The target is an SCP2 domain-containing protein from Alphaproteobacteria, possibly just one domain of it: MTFEDLSPQQLLSALATYLEKEVSGASPIGAILKFEYPDGGWLVIDGTGSTNRISQKDEDADCVVSLPLETHAQMLRFELDQTTAFREGRMRIKGNIAVALRLAPLISKAFRIPGEDA

The starting nanobody, numbered sequentially along its chain, is: QVQLQESGGGLVQAGGSLRLSCAASGRTSSIDQMGWFRQAPGKEREFVAAIFWSDGSTNYADSVKGRFTISRDNAKNTVYLQMNSLKPEDTAVYYCAAFVKTDDDYVEMYWGQGTQVTVSS

Predicted structure:
Amino acid sequence: MTFEDLSPQQLLSALATYLEKEVSGASPIGAILKFEYPDGGWLVIDGTGSTNRISQKDEDADCVVSLPLETHAQMLRFELDQTTAFREGRMRIKGNIAVALRLAPLISKAFRIPGEDA
Amino acid sequence: QVQLQESGGGLVQAGGSLRLSCAASGRTSSIDQMGWFRQAPGKEREFVAAIFWSDGSTNYADSVKGRFTISRDNAKNTVYLQMNSLKPEDTAVYYCAAFVKTDDDYVEMYWGQGTQVTVSS
């Protein structure tokens, strides 16, 4: 099946697990980045310490990115580039835009749900 | 509503320097941040540097830190990118961006048309 078959909460949990795996061993982003989803929930990357740490709590952040969960999944699958998403109004940013842009270089593998083959 | 015009691109040898300029016009009163992105052939557009319009604080991509300097002239609505110690991997089209604050403090992004920078070995 595809990520589009998941409930919002299932998709949020899958994205959280994926991002933890991708960023926990990477260089800290040096700031707090929050993803805010209209269908509910948050993902926060706290990169202010020695590692990047993921949580799902609504916290203050240096940068807030607002986008649908499905849009974020498409971006993390390399199916929608970040610049295009921003230009087409599919995501919005508040705060320090450089913080939002520090994440992409840390992502090496496309997002996949369990049981999904390439 | 915001128009951006880059200038200053060109051909330069490795180790050389270039200074890019980007003038903003139109509805510029709500500019929050301006910055530079670049796109090499076959790659996605990547962040280079940004500056907050209010206090001039700056941010850089790791790949350019220490070599590139972003600065602004608020009176001219212009942002600059001083590029020193250029490497062939800096070859790209460089795009100016403006981030304009809306009613709810989110920003809209406006792009320039781009200026080519080519660094030869």

All structures and effects on binding described here are computed predictions, not laboratory measurements.

In the binder's CDR3, Tyr106 hydrogen-bonds to the target's Glu36 and lies against Ser66, Arg92, Ile93 and Lys94, while Val107 touches Ile93 and pairs backbones with it. Would phenylalanine in place of Tyr106, with leucine in place of Val107, hurt binding?

No, it is predicted to help, and this becomes the parent sequence. Only the Glu36 bond is lost, and the binder's Phe37 gains contact with the target's Thr83. Nonpolar bulk may matter more here than the hydroxyl, though neither mutation can be credited alone.

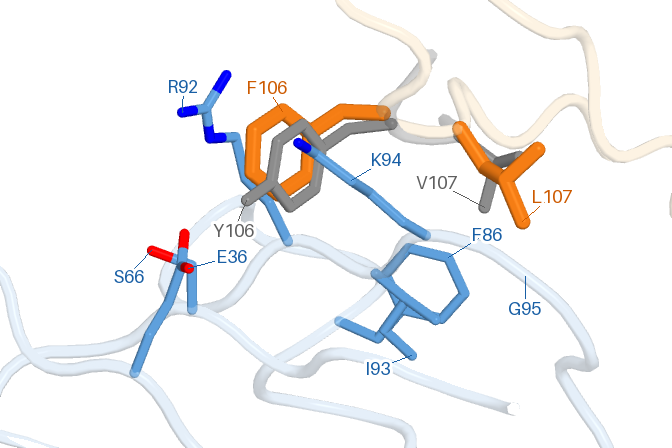
Phenylalanine in place of Tyr106 and leucine in place of Val107 near Glu36 and Ile93, with old side chains gray, new ones orange and target residues blue. Each close-up shows one of several predicted models, with close polar atoms joined by dashes; the text goes by what most predictions agree on, which may be fewer bonds.

Asp105 in CDR3 rests against the target's Lys94. Would you expect glycine in its place to help the binder engage?

No, predicted engagement seems unaffected, and the parent sequence stands. Glycine only grazes the target's Ile93 and Lys94, so the aspartate probably contributes little.

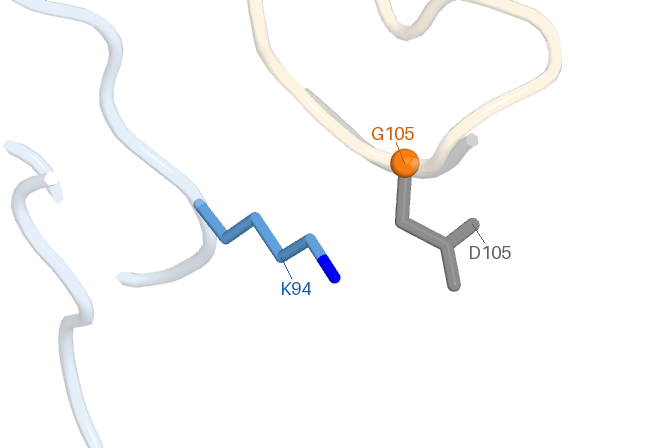
Glycine in place of Asp105, beside the target's Lys94.

Gln33 in CDR1 hydrogen-bonds to the target's backbone at Gly95 and Ile97, and touches Ile97. Would tryptophan in its place destabilise the complex?

Yes, severely, by prediction. No reliable binding arrangement emerges. A bulky ring probably cannot reproduce the slim amide's bonds.

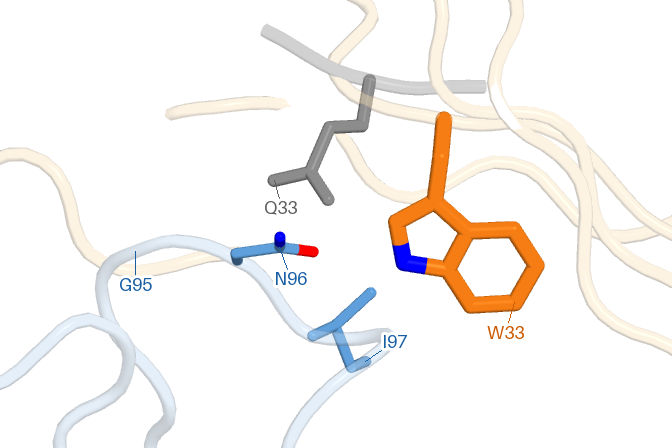
Tryptophan in place of Gln33, near the target's Gly95, Asn96 and Ile97.

Asn59 in CDR2 touches the target's Ala98 and hydrogen-bonds to Arg102, while Phe106 covers Ser66 and Arg92 through Lys94. What would valine in place of Asn59, with tyrosine in place of Phe106, do to binding strength?

The prediction is much weaker binding. Tyrosine adds a bond to Ser66, but valine loses the one to Arg102. The binder's Gln33 also loses its Ile97 bond, and its Phe47 leaves Ala98. Removing the amide may unsettle this area, though the trial cannot separate the mutations.

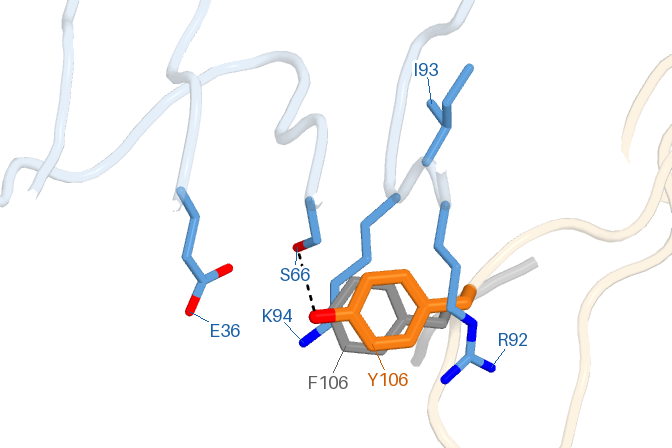
Tyrosine in place of Phe106, among the target's Glu36, Ser66, Arg92, Ile93 and Lys94.

Would glutamate in place of Asp105, the neighbour of the target's Lys94, hurt how the binder sticks?

No, the model suggests no real effect, so the parent sequence stays. Glutamate merely brushes Ile93 and Lys94, forming no salt bridge. This position seems peripheral.

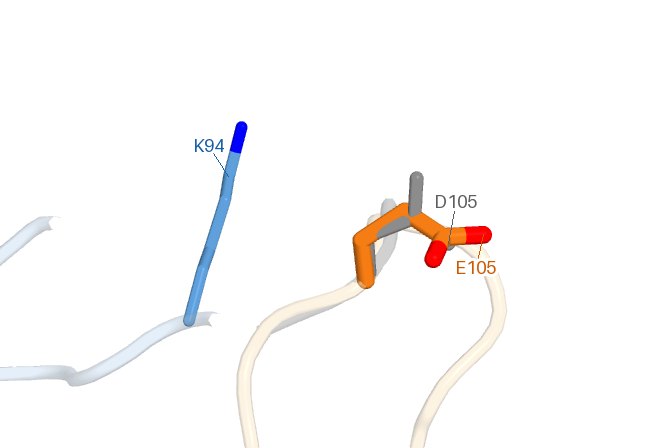
Glutamate in place of Asp105, beside the target's Lys94.

Leu107 touches and pairs backbones with the target's Ile93, and Met109, also in CDR3, leans on Phe86. Would you expect valine in place of Leu107, with leucine in place of Met109, to help?

No, the pair is predicted to hinder engagement. Both positions keep their contacts, and valine also reaches Phe86, so the contacts do not explain the decline.

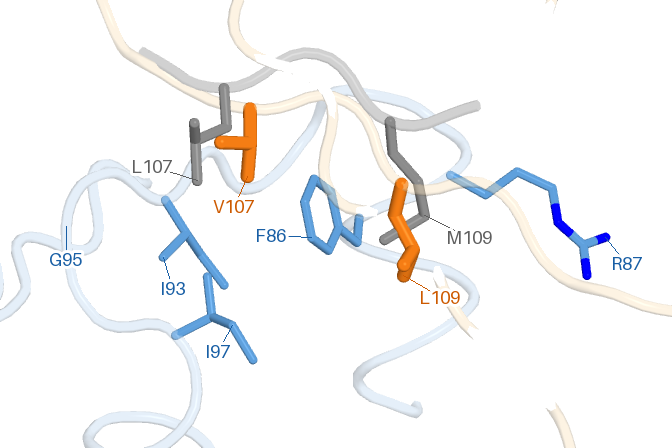
Valine in place of Leu107 and leucine in place of Met109, near the target's Phe86 and Ile93.

Phe106 lies across the target's Ser66 and Arg92 through Lys94, and Met109 meets Phe86. Would glutamate in place of Phe106, with phenylalanine in place of Met109, destabilise the complex?

Yes, the modelled complex is far less stable. Glutamate forms a salt bridge with Arg92 but gives up Ser66 and Ile93. The new phenylalanine touches Phe86 and Arg87, while the binder's Phe37 leaves Thr83. A charge pair may be poor compensation for a broad ring, though either mutation could be responsible.

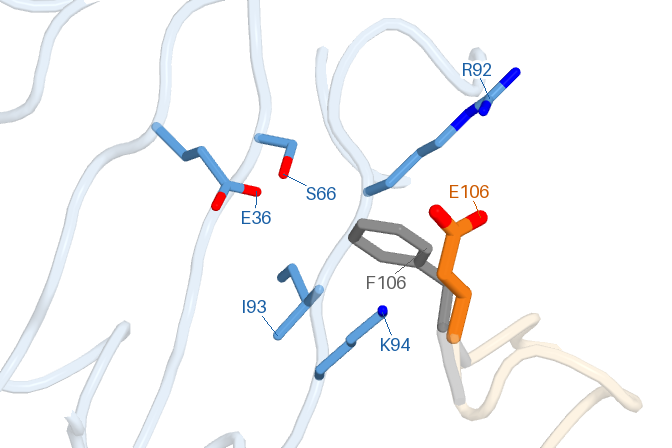
Glutamate in place of Phe106, near the target's Ser66, Arg92, Ile93 and Lys94.

What would you expect from methionine in place of Gln33, which bonds to the target's backbone at Gly95 and Ile97?

Binding is predicted to weaken greatly, with no dependable placement on the target. Methionine is close to glutamine in size but lacks its amide, suggesting that hydrogen bonding is what both it and tryptophan fail to supply.

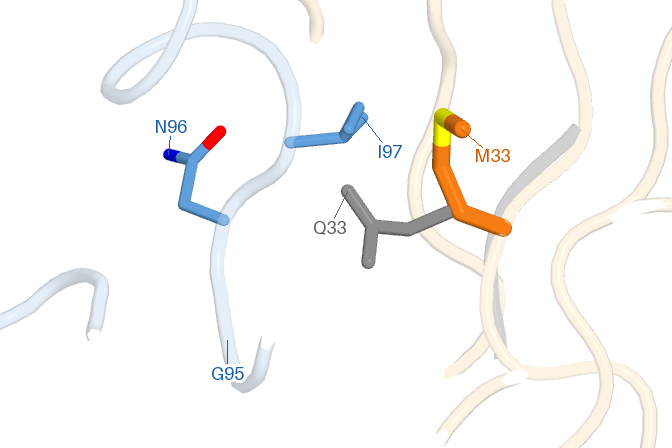
Methionine in place of Gln33, laid onto the parent sequence's pose near the target's Gly95, Asn96 and Ile97.

Phe99 in CDR3 sits against the target's Phe86 and Ile97. Would isoleucine in its place hurt binding?

Yes, it is predicted to hurt badly. Isoleucine keeps Ile97 but loses Phe86, and the binder's Phe106 slips off Ser66. Spanning both hydrophobic residues seems to take a ring's reach.

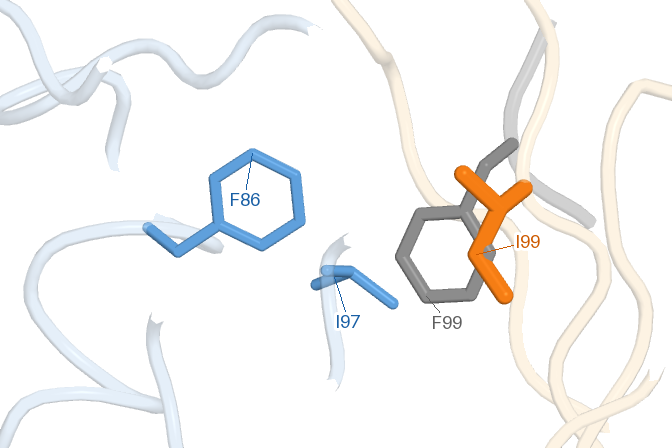
Isoleucine in place of Phe99, near the target's Phe86 and Ile97.

Leu107 meets the target's Ile93 through both side chain and backbone. Would glycine in its place help engagement?

No, it should greatly hinder engagement, according to the model. The backbone bond survives, but the side-chain contact goes. The binder's Phe99 picks up Ile93 and its Phe106 picks up Val64, while its Arg45 loses a backbone bond to Thr83. Glycine probably leaves a gap and loosens the loop.

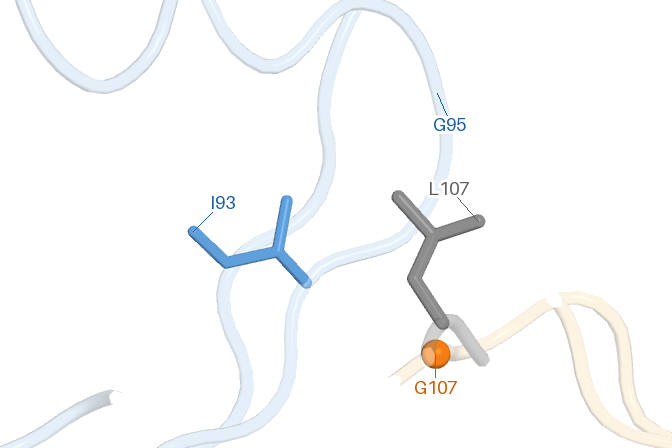
Glycine in place of Leu107, near the target's Ile93 and Gly95.

Asp105 touches the target's Lys94, and Leu107 its Ile93. Would glutamate in place of Asp105, with glycine in place of Leu107, destabilise the complex?

Yes, the predicted loss of stability is large. Glutamate touches Lys94, while glycine again keeps only the backbone bond. Given how each fares alone, the missing leucine is the likely cause.

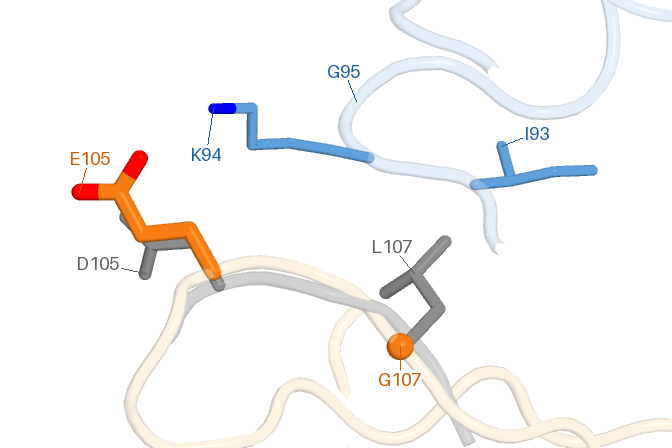
Glutamate in place of Asp105 and glycine in place of Leu107, near the target's Ile93, Lys94 and Gly95.

Asn59 contacts the target's Ala98 and Arg102, and Phe99 spans Phe86 and Ile97. How would threonine in place of Asn59, with tyrosine in place of Phe99, affect binding strength?

The model expects it to fall sharply. Tyrosine keeps both contacts, but threonine holds only Ala98, and the binder's Arg45 loses its Thr83 bond. Threonine may be too short to reach Arg102, or tyrosine's hydroxyl may suit its nonpolar surroundings poorly.

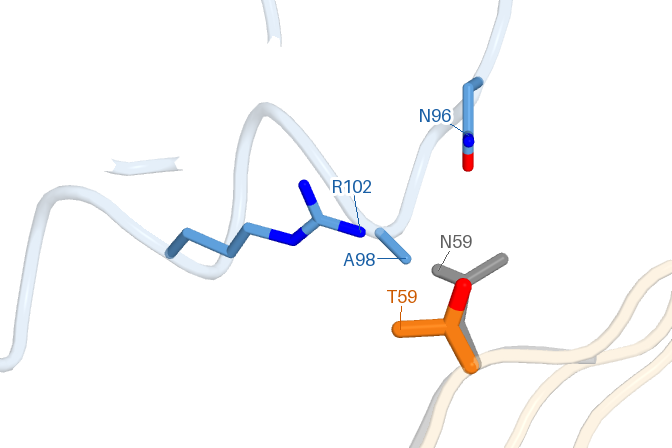
Threonine in place of Asn59, near the target's Asn96, Ala98 and Arg102.

Phe99 meets the target's Phe86 and Ile97, while Phe106 covers Ser66 and Arg92 through Lys94. Would tyrosine in place of Phe99, with glutamate in place of Phe106, hurt binding?

Yes, the predicted harm is severe, and no convincing complex forms. Adding polarity at two nonpolar contacts may be the cause, but neither mutation is tried alone.

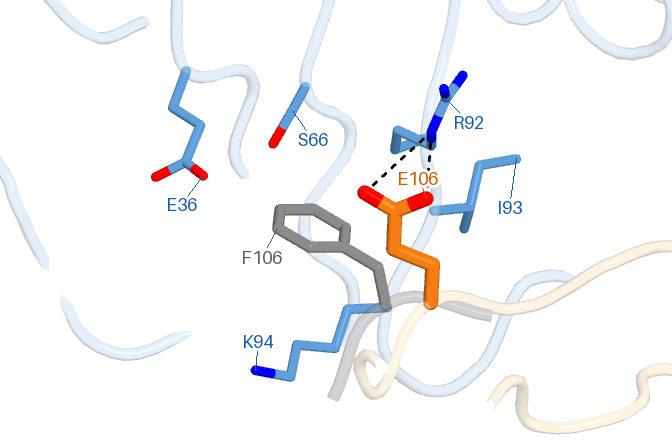
Glutamate in place of Phe106, with the target's Glu36, Ser66, Arg92, Ile93 and Lys94.

Phe52 in CDR2 rests on the target's Asn96, and Phe106 on Ser66 and Arg92 through Lys94. Would you expect lysine in place of Phe52, with tyrosine in place of Phe106, to help?

No, predicted engagement declines. Tyrosine keeps the ring's contacts and bonds to Ser66, but lysine finds no lasting partner. Losing the flat surface against Asn96 may contribute.

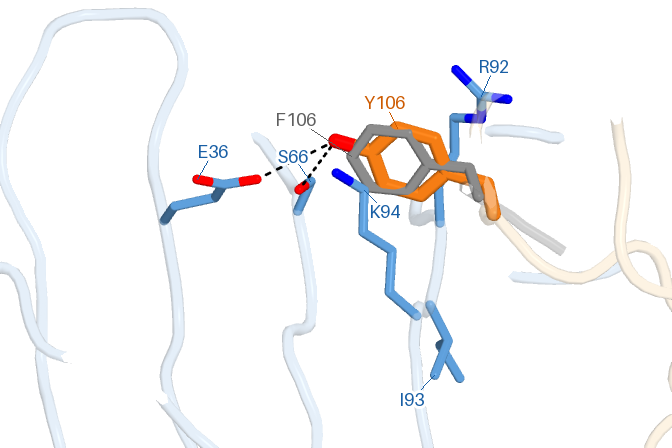
Tyrosine in place of Phe106, near the target's Glu36, Ser66 and Lys94.

Phe52 touches the target's Asn96, while Asn59 touches Ala98 and bonds to Arg102. Would glutamine in place of Phe52, with isoleucine in place of Asn59, destabilise the complex?

Yes, heavily, in the model. Glutamine hardly reaches Asn96, and isoleucine touches Ala98 and Arg102 without hydrogen bonding. The binder's Phe37 and Arg45 lose interactions with Thr83, and its Phe47 with Ala98, suggesting that the CDR2 mutations disturb how the framework sits.

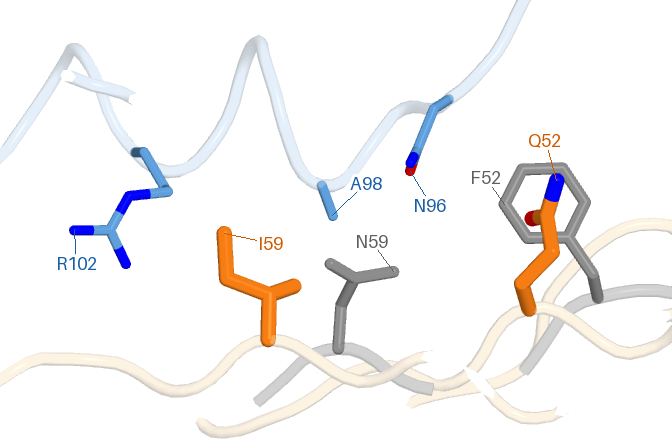
Glutamine in place of Phe52 and isoleucine in place of Asn59, near the target's Asn96, Ala98 and Arg102.

Met109 lies against the target's Phe86. What, if anything, would asparagine in its place do to binding strength?

It is predicted to strengthen binding, and this becomes the parent sequence. Asparagine still touches Phe86 and adds a hydrogen bond to its backbone. That bond, which methionine, leucine and phenylalanine side chains cannot offer, probably explains the gain.

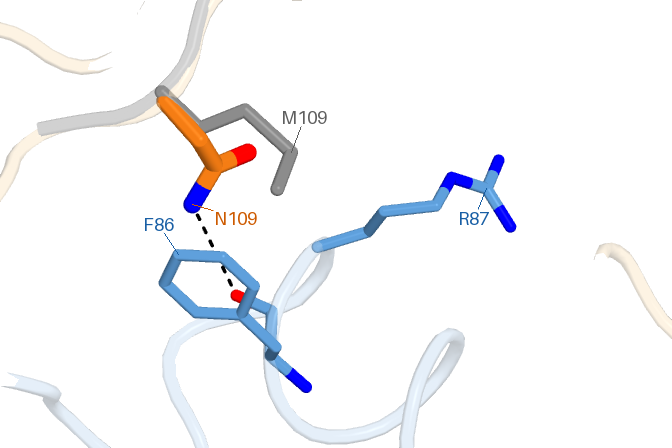
Asparagine in place of Met109, near the target's Phe86 and Arg87.

The best design carries Phe106, Leu107 and Asn109, and is predicted to bind far better than the starting nanobody, with a confidently modelled interface: QVQLQESGGGLVQAGGSLRLSCAASGRTSSIDQMGWFRQAPGKEREFVAAIFWSDGSTNYADSVKGRFTISRDNAKNTVYLQMNSLKPEDTAVYYCAAFVKTDDDFLENYWGQGTQVTVSS

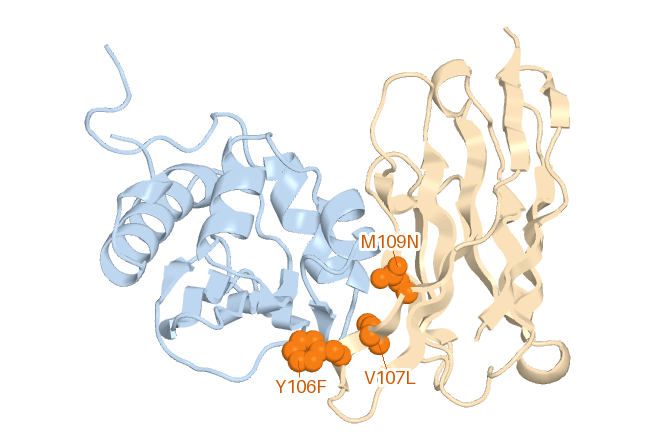
The final complex, with the target pale blue, the binder pale orange and side chains that differ from the start as orange spheres.

For this target, the predictions favor hydrophobic contacts combined with well-placed amides. The binder's Phe99 spans the target's Phe86 and Ile97, while its Leu107 packs and pairs backbones with Ile93. Its Gln33 bonds to the target's backbone at Gly95 and Ile97, and its Asn109 does so at Phe86. Paired mutations also point, less firmly, to keeping the binder's Phe106 over the Arg92–Lys94 strand, Phe52 against Asn96, and Asn59 bonded to Arg102.

Binder position 105 tolerates both glycine and glutamate. The predictions argue against removing the amide at 33, shrinking Phe99 or stripping away the side chain at 107, and more tentatively against replacing Asn59 or putting a negative charge at 106.